The target is the lysozyme inhibitor LprI N-terminal domain-containing protein from Pseudomonadota.

Target sequence: MTGKTFLLPIMLTALAAAPLSAQSVRQDYPGCDLTQQRTLKAPTGGTIRDPRQAHIAMRANILQADISTARKARRLSQAEAQKLWNAVTRIRRDANRFVAKQGFLSAGETASYDRALDGVAMRVCRG

Starting minibinder sequence: EEVLSLPLPLEGPPLRDGEVLVIIWIKDGKKTIFKIFRFKLDDDSDDNKKKIAKKFLKAYKKAKKKNPGKKVKARLEDPKINDLFKKFAKK

Modelled complex:
Amino acid sequence: MTGKTFLLPIMLTALAAAPLSAQSVRQDYPGCDLTQQRTLKAPTGGTIRDPRQAHIAMRANILQADISTARKARRLSQAEAQKLWNAVTRIRRDANRFVAKQGFLSAGETASYDRALDGVAMRVCRG
Amino acid sequence: EEVLSLPLPLEGPPLRDGEVLVIIWIKDGKKTIFKIFRFKLDDDSDDNKKKIAKKFLKAYKKAKKKNPGKKVKARLEDPKINDLFKKFAKK
């Protein structure tokens, strides 16, 4: 009696984490280029005389435009878009408040605002 | 004809219907300049959206002529207008 040992193949079911789709969002959403956004130079003017404040304001404007676009494209719900929009508004207002008190933004404050804006951008860009 | 636009306020653009945000960015090496415009969309018909896309195509081509050797990109926040604009810009 010849016994054959059957090695049953163990089916490793790879837990396929489907990647969040790589959409054309990177081409159409400039706020998603975080490296470029952190280094952007914005013109001063009007009530904004501090270059670091101008940088945060322009970045906030770009990101809010991206949030509005993502809502209209149905990549974000109205509630999600409103939450992210309000988060950007808070960052802008906080930066403006510091400049009103001290006349400028420090490098450390600017880095903190850039990090906060990065967090919002990542939620838009994953969408 | 010039594309109607309004400058962004200090508080940023409002999140509302009836308006369209347009972002234009001009890349020159490591520098990128951003301009954001807001205009009213007073007619939501497909024909009017096509007319707007063609108007922005003219403005986009003007920006390209004024910025030779630089990469000029634009995005309109309305999906239909932006899709039409992108199709027209490929021609």

All structures and binding outcomes here are computer predictions, not measurements.

Round 1 tries W25M in the binder's second strand, where Trp25 rests against target Pro30. Which is predicted to bind more strongly, the variant or its parent, the best design so far?

Prediction: The parent, by a wide margin. The variant cannot be placed reliably on the target. A flexible methionine is probably a poor substitute for a broad aromatic face against the proline ring.

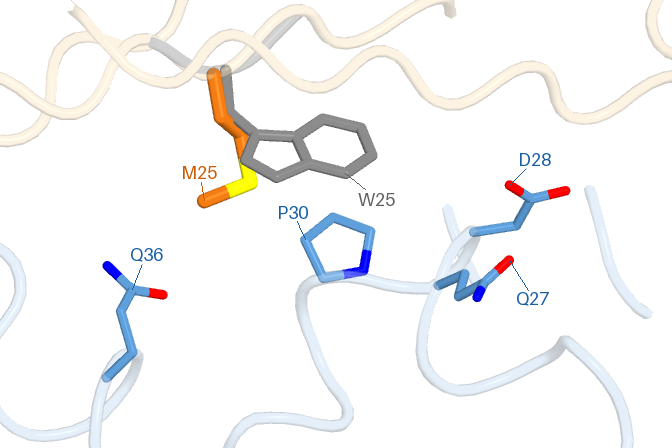
W25M beside target Gln27, Asp28, Pro30 and Gln36, with the old side chain gray, the new one orange and target residues blue. Here and below, any dashes link polar atoms that lie close in one sampled model; a bond that most other predictions lack is treated as absent in the text.

Round 2 tries E11N in a binder loop, where Glu11 only grazes target Arg92. Would dropping this swap mean missing a better predicted binder?

Prediction: No, modelled binding declines sharply, and no dependable complex emerges. Lost attraction between acid and arginine may contribute, but so faint a contact does not explain so large a fall.

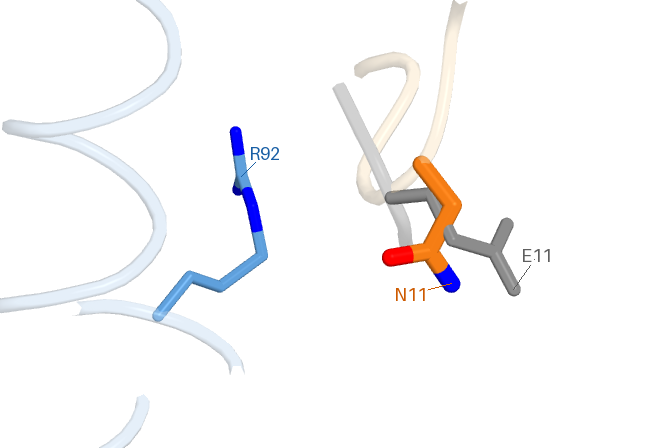
E11N near target Arg92.

Round 3 makes L15I at a binder loop leucine that touches target Ser68, Ala81, Gln82 and Trp85. Is the binder expected to engage more strongly?

Prediction: No, less strongly, so the parent stays. The new contacts are uncertain. Both side chains are hydrophobic and equal in size, which suggests that isoleucine's branching next to the backbone suits this loop less well.

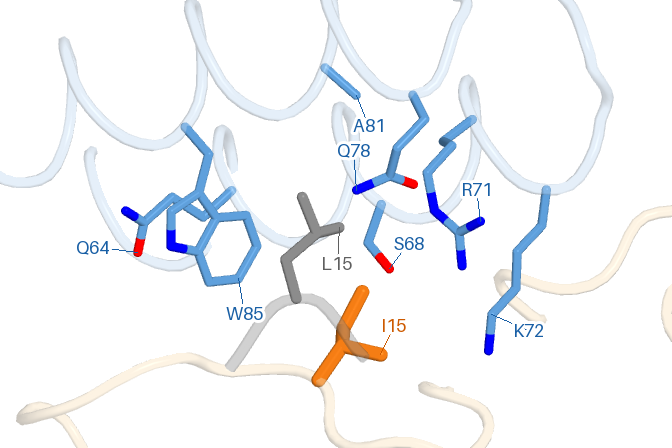
L15I among target Ser68, Arg71, Ala81 and Trp85.

Round 4 makes I23Q in the binder's second strand, where Ile23 meets target Ile62. How does its predicted binding rank against the parent's?

Prediction: The parent appears stronger. The variant has no trustworthy bound arrangement. A polar amide beside the target's isoleucine would plausibly give up water without finding a hydrogen-bond partner in return.

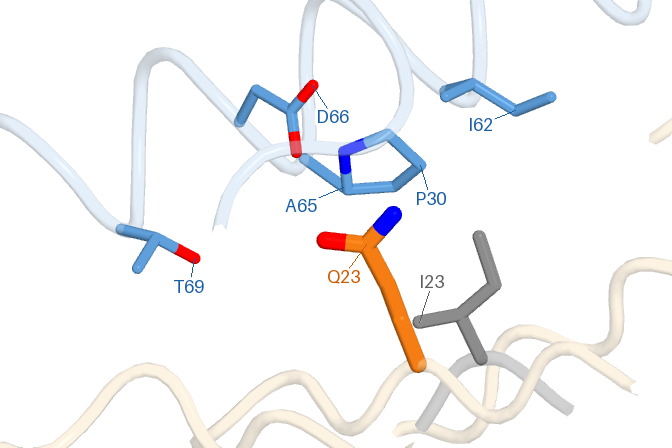
I23Q near target Pro30, Ile62 and Ala65.

Round 5 combines P14V+K73L+R75K+E77L. Binder Pro14 and Lys73 brush target Trp85 and Gln27, respectively. Binder Arg75 forms a salt bridge with target Asp66 and hydrogen bonds to Thr69 and the Asp28 backbone, while binder Glu77 pairs with target Lys72 and hydrogen-bonds to Ser68. Would discarding this set forfeit a predicted gain?

Prediction: No, computed binding is far weaker, with no reliable placement. Lysine cannot reproduce arginine's spread of hydrogen bonds, and leucine cannot form a salt bridge. Either could matter, but this round cannot apportion the loss.

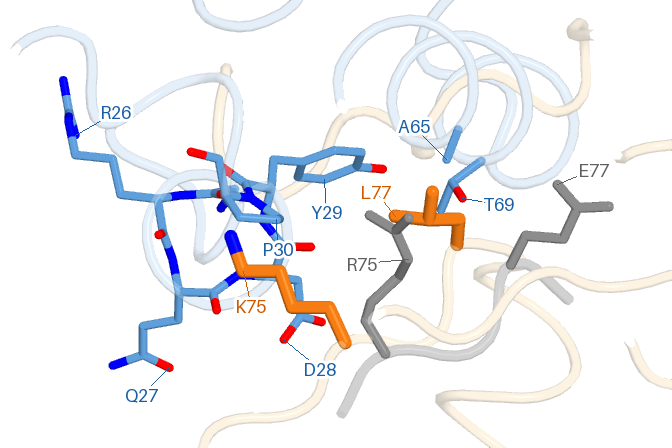
R75K+E77L with target Asp28, Tyr29, Ala65 and Thr69.

Round 6 takes E77L alone, replacing the binder glutamate that lies against target Thr69 and bonds with Ser68 and Lys72. Will modelled binding strengthen?

Prediction: No, it weakens greatly, and the interface is left undefined. This swap is damaging even without the other three, probably because leucine offers nothing to the target's hydroxyl group or positive charge.

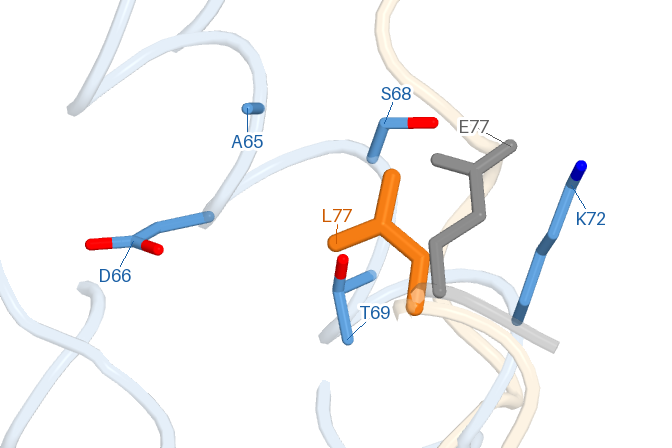
E77L facing target Ser68, Thr69 and Lys72.

Round 7 tries E77D, shortening that same binder side chain beside target Ser68, Thr69 and Lys72 by one carbon. Which is expected to bind more strongly, variant or parent?

Prediction: The variant appears far stronger and becomes the parent. Binder Asp77 keeps the hydrogen bond and salt bridge and adds packing against target Ser68. The binder shifts, bringing its Leu21 to target Trp85 and its Thr32 to target Gln36, while its Pro79 leaves target Ala73 and its Asn82 releases target Asp28. The shorter acid may preserve the polar pairing while letting the surfaces fit better.

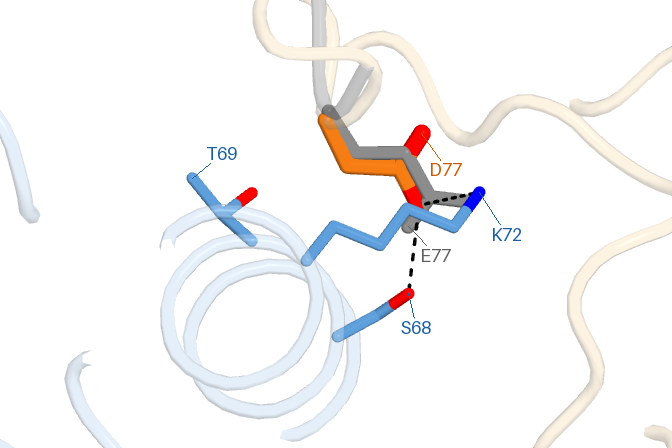
E77D facing target Ser68, Thr69 and Lys72.

Round 8 makes P9T at a binder loop proline that skims target Asn61 and Arg92. Would leaving it out mean overlooking a better predicted binder?

Prediction: No, it binds about the same in the model and is not kept. Binder Thr9 lightly touches target Arg92 and Asn96. Although a shift adds packing elsewhere, this peripheral side chain seems to contribute little in either form.

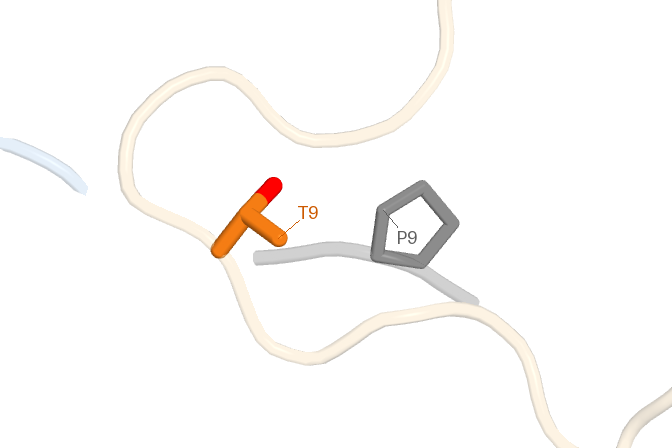
P9T, with no target residue close enough to draw.

Round 9 combines L10Y+I23A+T32N+F88Q. Binder Leu10 grazes target Arg92, binder Ile23 meets target Ile62, and binder Thr32 hydrogen-bonds to target Gln36. Binder Phe88 has no lasting target contact. Is stronger engagement expected?

Prediction: No, it is about as strong, and the parent stays. Binder Tyr10 leans on target Arg92, binder Asn32 keeps the bond to target Gln36, and binder Ala23 falls out of contact. Gains and losses may cancel, so no single swap is shown to be neutral.

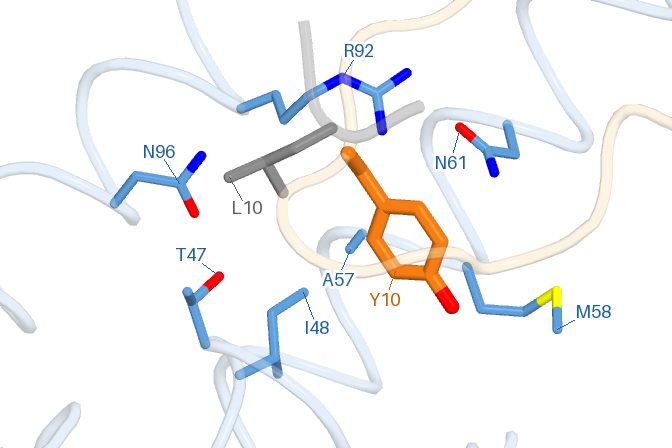
L10Y near target Ile48, Met58, Asn61 and Arg92.

Round 10 combines W25R+F34I+N82Q+D83E. Binder Trp25 and Phe34 both cover target Pro30, and the phenylalanine also reaches target Gln36 and Ile62. Binder Asn82 and Asp83 make no persistent contact. How do variant and parent rank in predicted binding?

Prediction: The parent is far stronger. Binder Arg25 still touches target Pro30 and bonds to the target's Gln27 backbone, but binder Ile34 retains only target Ile62. The other two positions remain unengaged. Losing both aromatic rings is the likely cause, consistent with W25M, though neither loss is isolated here.

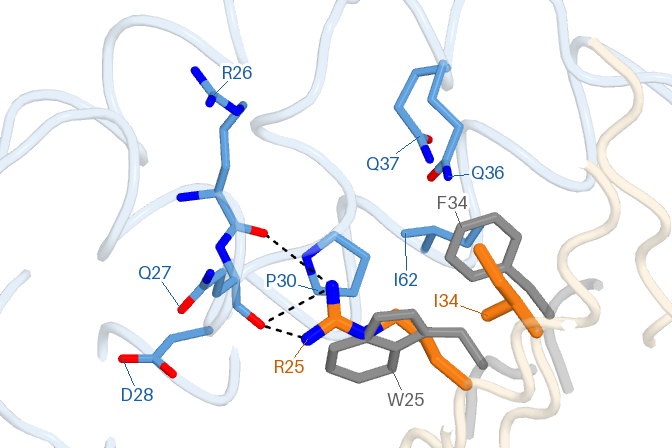
W25R+F34I around target Gln27, Pro30, Gln36 and Ile62.

Round 11 combines K73S+D77Q+D78A+K87W. Binder Lys73 bonds to the backbone of target Gln27, and binder Asp77 holds target Ser68 and Lys72. Binder Asp78 brushes that lysine, while binder Lys87 has no regular partner on the target. Would setting this group aside sacrifice a predicted improvement?

Prediction: No, modelled binding drops steeply, leaving no credible complex. Removing two acids near target Lys72 is a plausible reason, but the other swaps may share the blame.

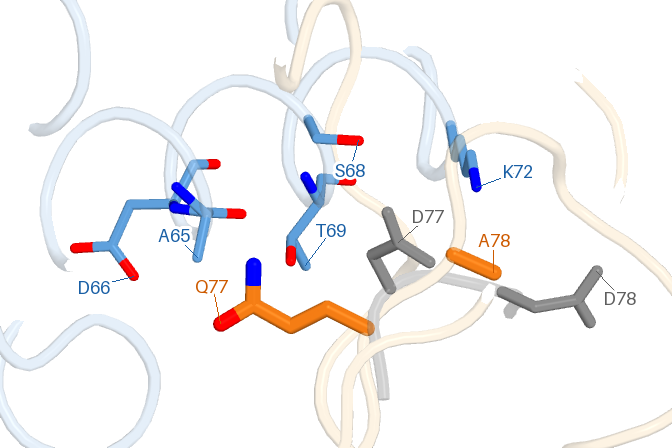
D77Q+D78A near target Ser68, Thr69 and Lys72.

Round 12 makes R75Y in the binder's fourth strand. The arginine pairs with target Asp66 and hydrogen-bonds to target Thr69 and the backbones of Asp28 and Ala65. Will the swap tighten predicted binding?

Prediction: No, binding is much weaker, and the binder's placement becomes uncertain. Tyrosine is large but uncharged, and its hydroxyl presumably cannot serve a cluster of oxygen atoms as arginine's guanidinium group does.

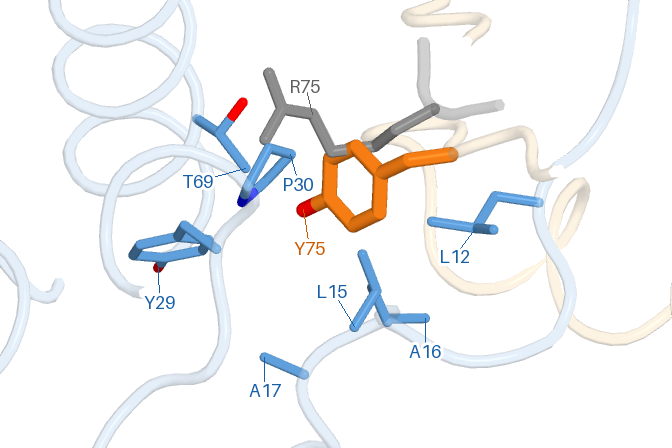
R75Y with target Tyr29, Pro30 and Thr69.

Round 13 combines L8F+L15K+K54R+P79Q. Binder Leu8 skims target Asn61, binder Leu15 lies against target Ser68, Arg71, Ala81 and Trp85, and binder Pro79 touches target Lys72. Binder Lys54 lacks a stable target contact. Which should bind more strongly in the model, variant or parent?

Prediction: Neither; they look equivalent, and the parent is retained. Binder Phe8 and Lys15 make backbone hydrogen bonds to target Asn61 and Arg71, respectively, and binder Gln79 meets target Ala73. Backbone bonds in the shifted complex may offset the lost leucine packing.

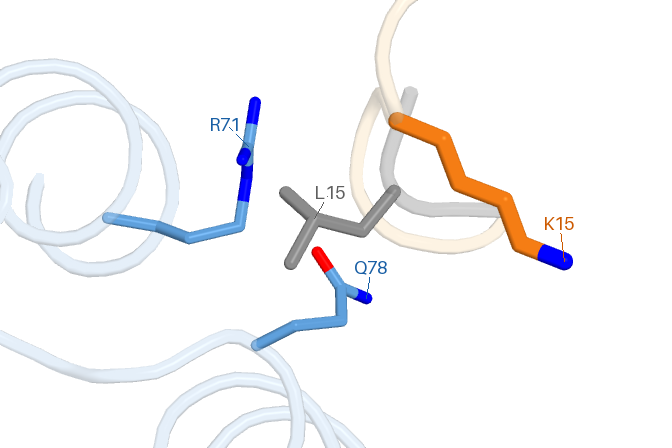
L15K beside target Arg71 and Gln78.

Round 14 makes V22G in the binder's second strand, at a valine with no sustained target contact. Would dropping it mean missing a better predicted binder?

Prediction: Yes, computed binding improves, and this becomes the parent. Binder Gly22 makes no steady contact either, but the complex rearranges. Binder Pro7 now meets target Ile48 and Ala57, while some contacts lapse, including the salt bridge from binder Asp17 to target Arg71. The benefit seems indirect, and local contacts do not explain it.

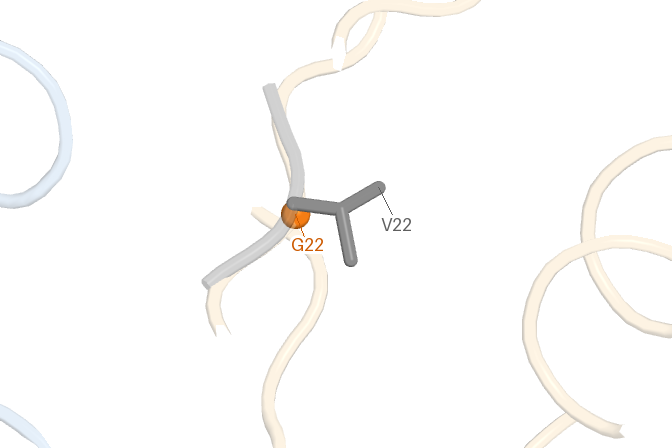
V22G, with no target residue near enough to show.

Round 15 makes D77N at the binder aspartate that engages target Ser68, Thr69 and Lys72. Is the amide expected to hold the target more strongly?

Prediction: No, far less strongly. Binder Asn77 still bonds to target Ser68 and touches Thr69, but the salt bridge to Lys72 is gone, as is some distant loop packing. Because the two side chains are so similar in shape, charge is probably what this position needs.

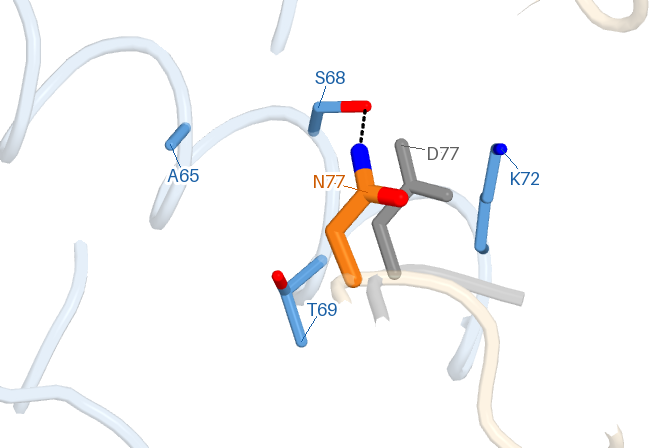
D77N facing target Ala65, Ser68, Thr69 and Lys72.

Round 16 makes L4A in the binder's first strand, where Leu4 has no consistent contact with the target. Which ranks higher in predicted binding, variant or parent?

Prediction: Neither, so the parent stays. Binder Ala4 just reaches target Met58, and binder Leu6 loses its contact with target Pro43. The leucine's bulk at position 4 appears unimportant to the interface.

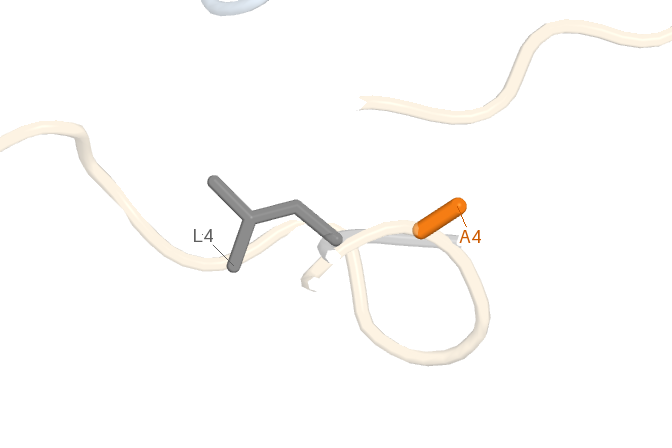
L4A, with no target residue within drawing range.

Round 17 combines L8E+G12N+L15W+I23M. Binder Leu8 and Gly12 make backbone hydrogen bonds to target Asn61 and Trp85, respectively. Binder Leu15 touches target Ser68, Arg71 and Gln78, and binder Ile23 meets target Ile62. Would omitting this set forfeit a predicted gain?

Prediction: Yes, modelled binding is stronger, and all four swaps are kept. Binder Trp15 spreads across target Ile67, Ser68, Arg71, Lys72, Ala81 and Trp85, while binder Met23 spans target Pro30 and Ile62. Binder Glu8 preserves its backbone bond, whereas Asn12 does not. Broader packing is a reasonable explanation, but no one swap can take the credit.

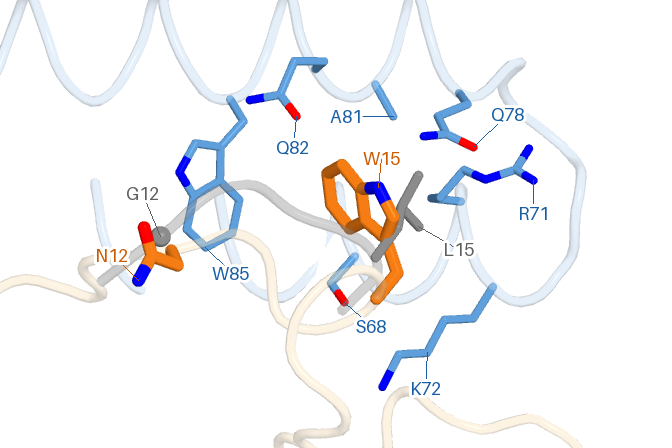
G12N+L15W among target Ser68, Arg71, Lys72, Ala81 and Trp85.

The best design overall carries L8E+G12N+L15W+V22G+I23M+E77D and is predicted to bind far more strongly than the start.

Final sequence: EEVLSLPEPLENPPWRDGEVLGMIWIKDGKKTIFKIFRFKLDDDSDDNKKKIAKKFLKAYKKAKKKNPGKKVKARLDDPKINDLFKKFAKK

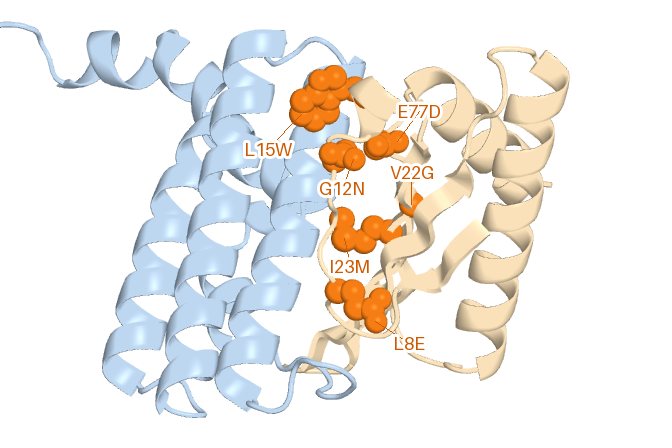
The whole final complex, with the target pale blue, the binder pale orange and side chains that differ from the start as orange spheres.

The predictions favor a binder with two charged anchors. One is Arg75, facing target Asp66, Thr69 and the Asp28 backbone. The other is an acid at binder position 77, preferably aspartate, facing target Ser68 and Lys72. Beside these, they favor aromatic rings at binder positions 25 and 34 over target Pro30, and a nonpolar side chain at binder position 23 near target Ile62.

The binder loop from Leu6 to Trp15 extends the interface across target Asn61, Trp85 and Arg92. It tolerates more variety, and its tryptophan is supported only as part of a combination. Glycine at binder position 22 helps, apparently indirectly. The predictions argue against removing either anchor's charge, giving up the aromatic cover on target Pro30, or giving the binder Gln23, Ile15 or Asn11. That last case shows that a residue with hardly any contact may still be costly to change.